Side-chain changes in a minibinder against a gamma-butyrobetaine hydroxylase-like domain

The target is a gamma-butyrobetaine hydroxylase-like N-terminal domain-containing protein from Pseudomonadota.

Target sequence: MADEADWPIEIKLSRGGRILTVAWADGARHELAAELLRVESPSAEVQGHSAEQKTIVPGKRQVAIRDVQEVGSYAVRLVFDDGHSTGIYTWPALRAFGDEGAALFAAYEAALAERGLSRG

Starting minibinder, 87 residues: NVLRKLYESLRPYYSSYEDFLEDMARALNLLKGDEPVRVLAAKFGKGIRSRSVERVDGKLNIYVDSDDEVRIVFVSEEELREDLKSL

Every structure and every shift in binding described here is a computed prediction, and none has been measured.

The first design makes the change F74R in strand 4 of the binder, and it ranks worse than its parent, the starting sequence. The phenylalanine lies against target P8, I9, I11 and W91, while its backbone hydrogen-bonds to that of I9. With arginine the complex cannot be modelled reliably, so no new contacts can be assigned. A charged group is probably a poor substitute for an aromatic ring on this nonpolar patch.

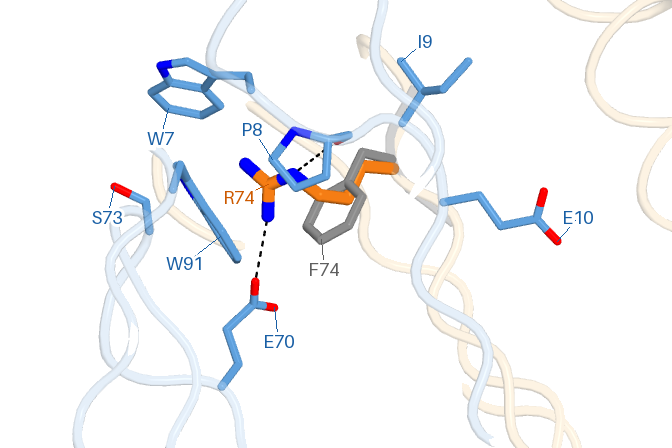
Binder change F74R, with the old side chain in gray, the new one in orange, and target residues including P8, I9 and W91 in blue. Dashes in these pictures mark polar contacts in a single prediction; the discussion ignores those that don't recur across predictions.

Placing the opposite charge at the same position, F74E, is also predicted to impair binding. Again the binder has no dependable placement on the target. Since both charges fare badly, the likely cause is the loss of hydrophobic packing around target I11 and W91, together with the cost of drawing a charge out of water. The parent keeps F74.

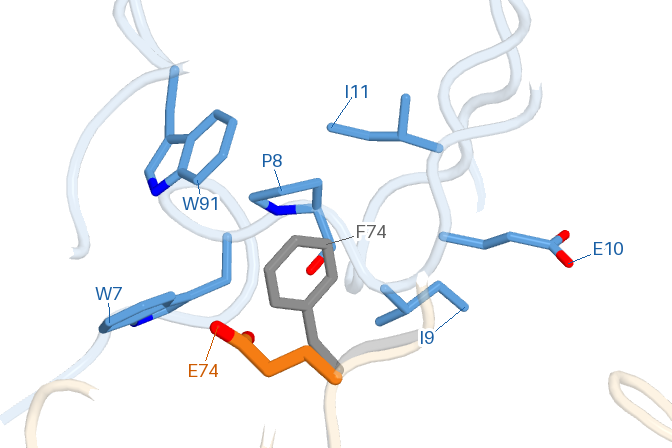
Binder change F74E, laid onto the parent's pose, with target P8, I9, I11 and W91.

With E54R, in strand 2, the modelled interface improves. The glutamate has no consistent partner on the target, whereas the arginine forms a salt bridge with target E70. Elsewhere, binder E69 gains a salt bridge with target K12, and binder R71 no longer sits close to the like charge of that lysine. Replacing an acid with a base near a target carboxylate plausibly accounts for the gain, and this design becomes the parent.

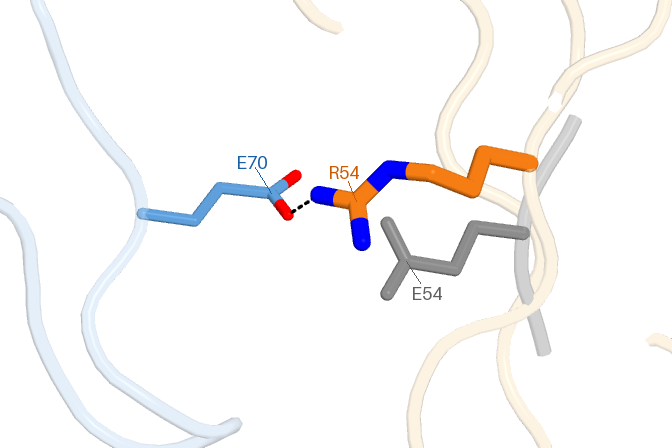
Binder change E54R, shown with target E70.

The next design pairs S9R in helix 1 with V70K in strand 4, and computed binding goes up. In the parent the serine only grazes target E10; the longer arginine makes a salt bridge with it and rests against target I9. Binder position 70 keeps the same backbone hydrogen bond to target L13. The new contacts point to R9, but the two changes are not separated here, and both are carried forward.

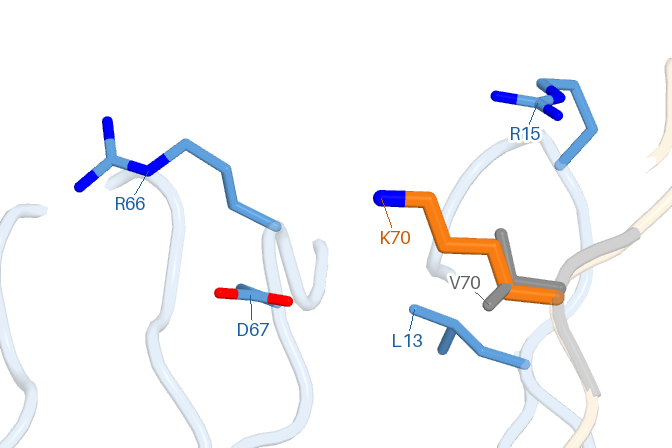
Binder change V70K, shown with target L13, R15, R66 and D67.

N61D, in strand 3, is predicted to be harmful. The parent's asparagine hydrogen-bonds to target E70. Aspartate is almost the same size and still lies against E70, but it lacks the amide donor and brings one negative charge up to another. Trading a hydrogen bond for repulsion is the likely penalty, so N61 stays.

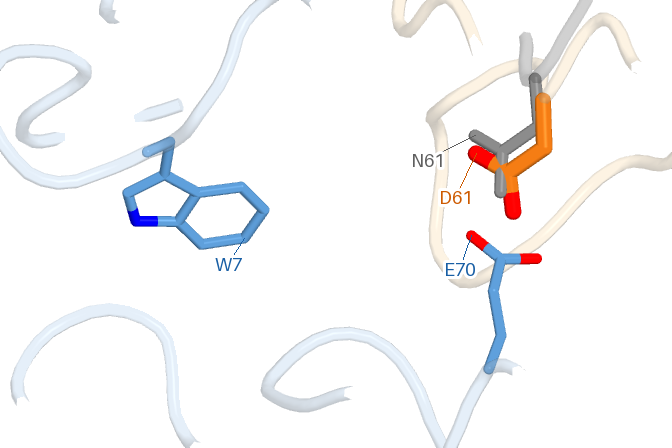
Binder change N61D, shown with target W7 and E70.

Combining R9L with F74Y leaves computed binding about where it was. Leucine gives up the salt bridge to target E10 and makes only glancing contact with I9 and E10. Tyrosine preserves the backbone bond and the packing against target W7, P8, I9 and I11, though not against E10 or W91, and binder I72 gains contact with target E70. An aromatic replacement at position 74 thus appears tolerable, although opposing effects of the two changes could be cancelling. Neither is kept.

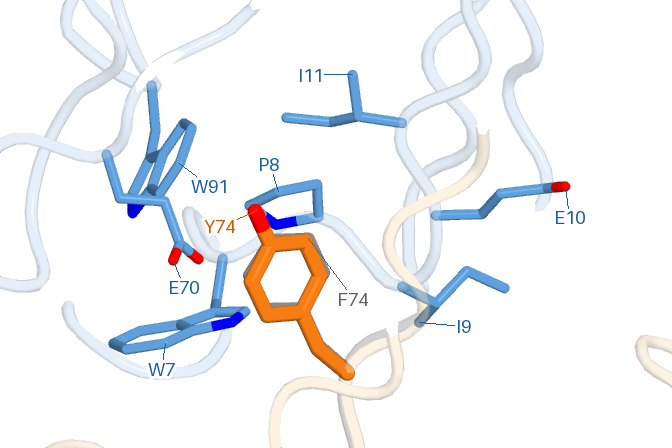
Binder change F74Y, shown with target W7, P8, I9, I11 and W91.

Lengthening an acidic loop residue of the binder, D67E, is predicted to be harmless but brings no gain. A backbone hydrogen bond to target R15 gives way to a marginal contact, and binder R54 loses its salt bridge with target E70. The contacts do not explain why these losses cost so little. The parent is unchanged.

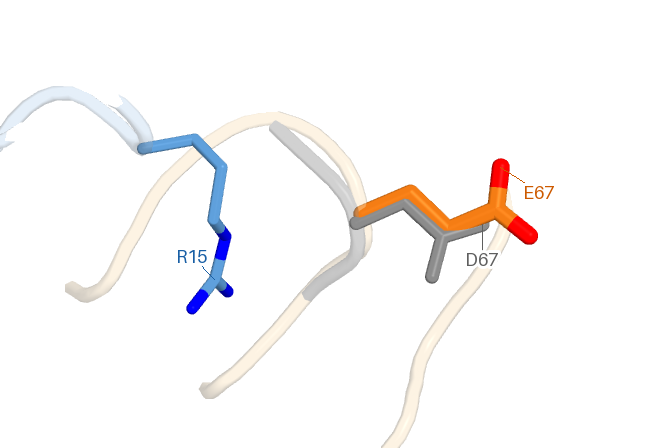
Binder change D67E, shown with target R15.

The design carrying Y63R, in strand 3, ranks better. The tyrosine leans on target E70 and hydrogen-bonds to it, whereas the arginine forms a salt bridge with target D67 and a hydrogen bond to the backbone of target V68. Engaging another target acid with a group that can donate several hydrogen bonds is a reasonable source of the improvement.

The surrounding contacts shift as well and may contribute. Binder N61 settles against target E70, and binder K70 against target L13. At target R15, binder D68 takes over a salt bridge from binder D65, binder S66 loses a backbone hydrogen bond, and the like charge of binder R49 is no longer close. This design is the new parent.

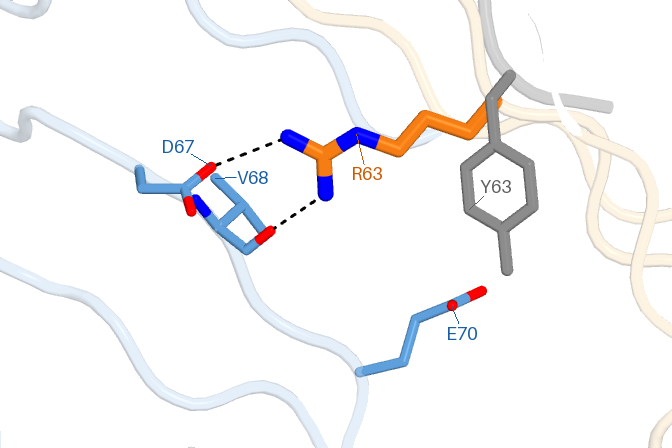
Binder change Y63R, shown with target D67, V68 and E70.

When helix 1 receives R9Y, the modelled interface deteriorates. The tyrosine lies against target I9 and E10 but cannot reproduce the arginine's salt bridge with E10. This suggests that the charge is useful, although leucine lost the same bridge without a net penalty when paired with F74Y, so the bulk of the ring may matter too. R9 is retained.

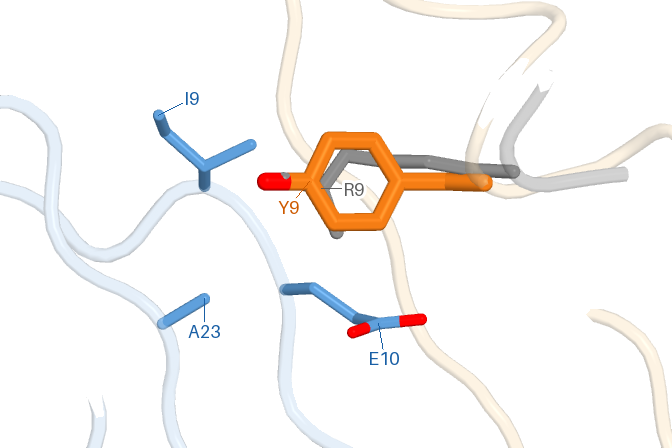
Binder change R9Y, shown with target I9, E10 and A23.

Trimming a strand 3 side chain with N61A makes no appreciable difference to the ranking. Alanine loses the hydrogen bond to target E70 and scarcely reaches that residue. Meanwhile binder R54 comes to rest on E70, and binder F74 loses its packing against target I9. Read alongside N61D, this implies that the hydrogen bond is dispensable and that aspartate suffers mainly from its charge. The parent keeps its asparagine.

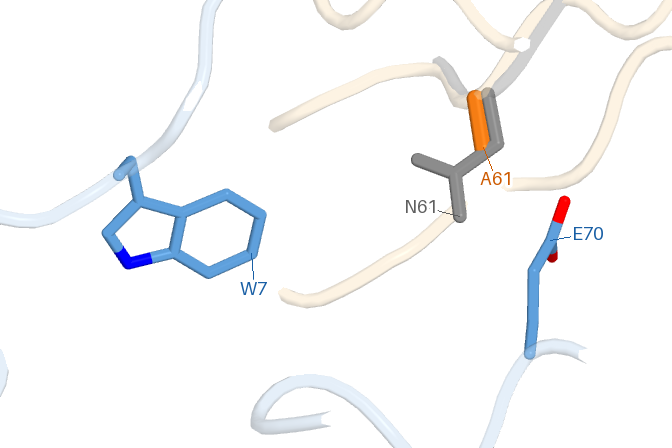
Binder change N61A, shown with target W7 and E70.

Computed binding goes down when the loop change D57E is made together with R63K. Glutamate at position 57 touches and hydrogen-bonds to target S73, just as aspartate does. Lysine at position 63 keeps the bond to the backbone of target V68 but loses the salt bridge to target D67, which binder K70 picks up. Binder R71 also loses its packing against target E10 and its closeness to target K12. Lysine may be less able than arginine to span two partners, but a cost from D57E cannot be excluded. Both changes are dropped.

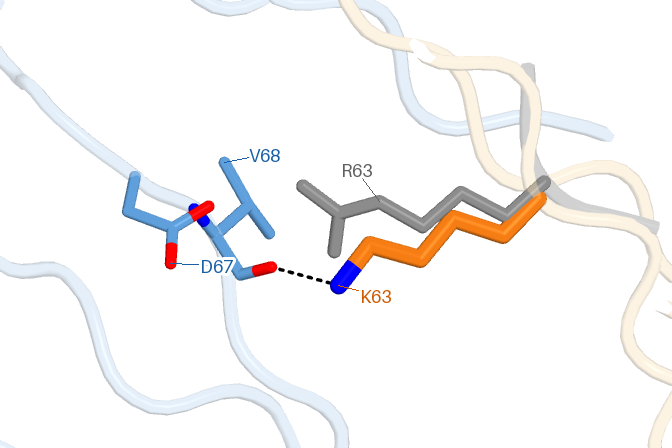
Binder change R63K, shown with target D67 and V68.

A design with N61T and F74A ranks worse than the parent. Threonine maintains both the hydrogen bond and the packing with target E70. Alanine keeps the backbone bond to target I9, but its packing is limited to W7, where the ring also covers P8, I9, I11 and W91. The lost nonpolar contact is the more probable cause, in keeping with the earlier results at position 74, though this pair does not isolate it. The parent stands.

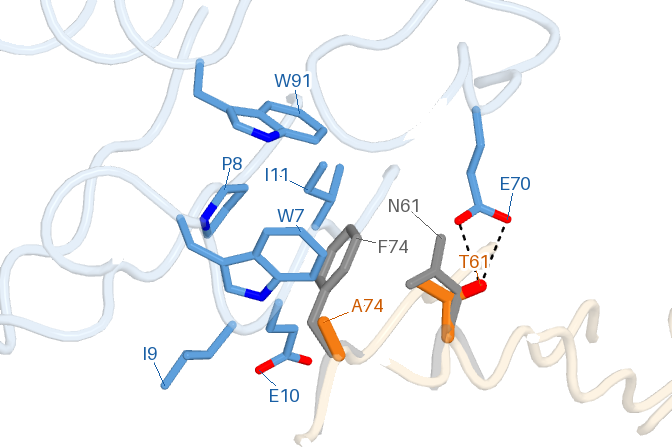
Binder changes F74A and N61T, shown with target W7, P8, I9, I11, E70 and W91.

Two neighbouring changes in strand 4, I72V and V73T, are together predicted to impair binding. The smaller residue at position 72 retains the backbone bond to target I11 and the contact with target E70. At position 73, packing against target E10 is replaced by a hydrogen bond to it. That bond may not repay the loss of nonpolar surface across the two positions, but the contacts do not show which change is responsible. Neither is carried forward.

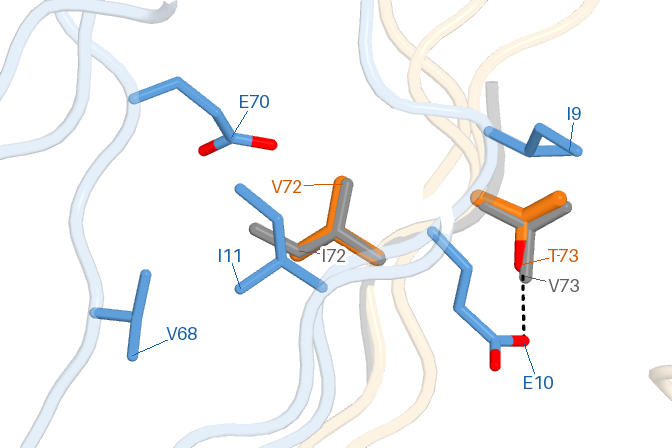
Binder changes I72V and V73T, shown with target E10, I11, V68 and E70.

With N61D and V73A in the same design, computed binding goes down sharply. In the parent, N61 hydrogen-bonds to target E70 and V73 lies against target E10; the variant yields no trustworthy arrangement of the two chains. Aspartate at position 61 was already unfavourable in an earlier parent, and alanine may add to the damage by removing packing and favouring a strand less than valine does. The pair is discarded.

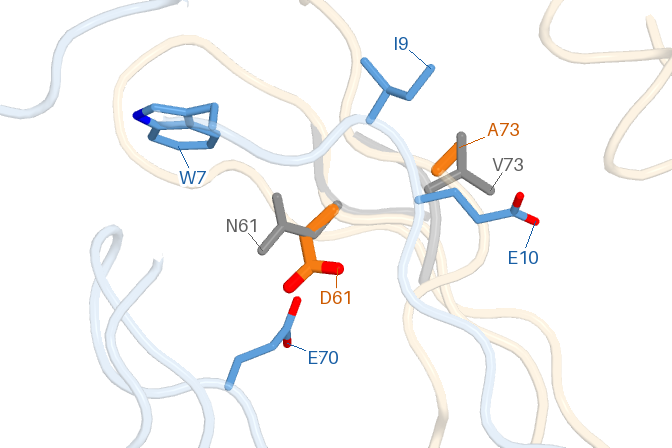
Binder changes N61D and V73A, laid onto the parent's pose, with target W7, I9, E10 and E70.

Exchanging two adjacent acids, D68E in the loop and E69D in strand 4, is predicted to be helpful. Binder residue 68 has a backbone hydrogen bond and a salt bridge with target R15 both before and after, and residue 69 stays against target K12. The contacts therefore do not explain the gain, though the altered side-chain lengths may fit these basic residues more comfortably. Both changes pass into the parent.

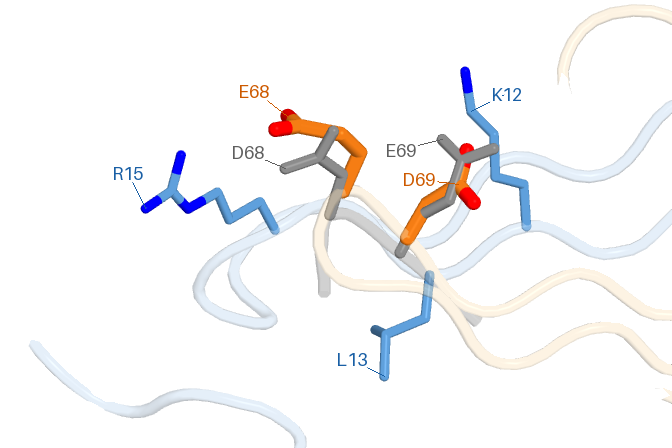
Binder changes D68E and E69D, shown with target K12, L13 and R15.

The design with I72M, in strand 4, ranks about level with the parent. Methionine keeps the backbone bond to target I11 and the contact with target E70, and also reaches target V68. Against that, binder V73 loses its packing with target E10, and binder F74 its packing with target I9. The gain and losses may offset each other, and I72 is kept.

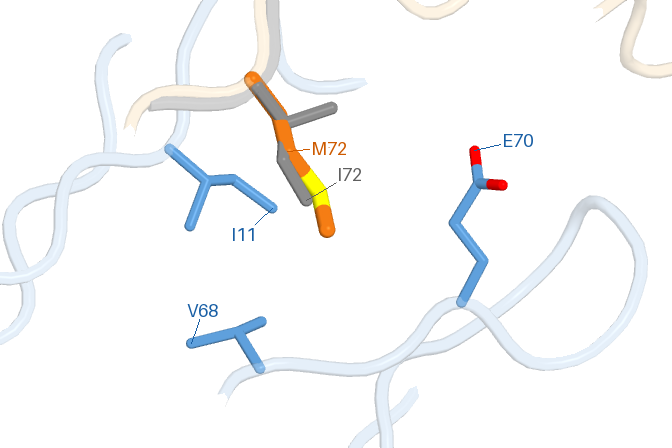
Binder change I72M, shown with target I11, V68 and E70.

The best design overall carries S9R, E54R, Y63R, D68E, E69D and V70K. It ranks far better than the starting sequence, and its interface is predicted with confidence.

Its sequence: NVLRKLYERLRPYYSSYEDFLEDMARALNLLKGDEPVRVLAAKFGKGIRSRSVRRVDGKLNIRVDSDEDKRIVFVSEEELREDLKSL

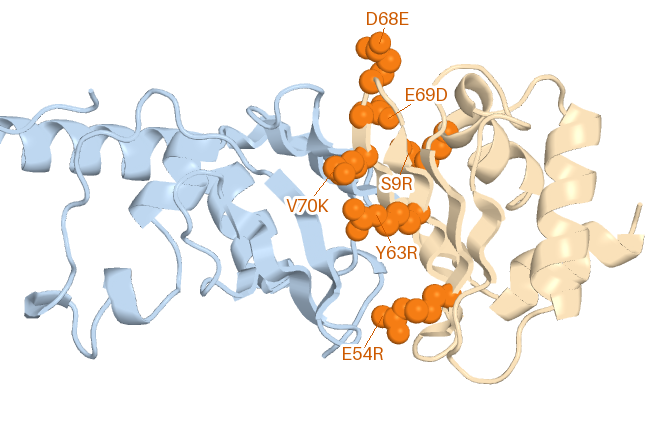
The whole final complex, with the target in pale blue, the binder in pale orange, and the side chains that differ from the start as orange spheres.

Taken together, the predictions favour a binder whose strand 4 and preceding loop pair with the target backbone, joining binder positions 74, 72, 70 and 68 to target I9, I11, L13 and R15, respectively. Position 74 is best served by an aromatic ring over target P8, I9, I11 and W91, with phenylalanine retained and tyrosine apparently tolerated. Nonpolar residues suit the positions beside it: isoleucine or methionine at 72, and valine at 73.

Around this strand, the predictions favour complementary charges. Arginines at binder positions 9, 54 and 63 meet target E10, E70 and D67, while binder E68 and D69 face target R15 and K12. Binder position 61 accepts neutral asparagine or alanine. The changes to avoid, by the same predictions, are a charge at binder position 74, an acid at 61 and tyrosine at 9. Alanine at 74, lysine at 63, and smaller or more polar residues at 72 and 73 also look unfavourable, though that evidence comes only from paired changes.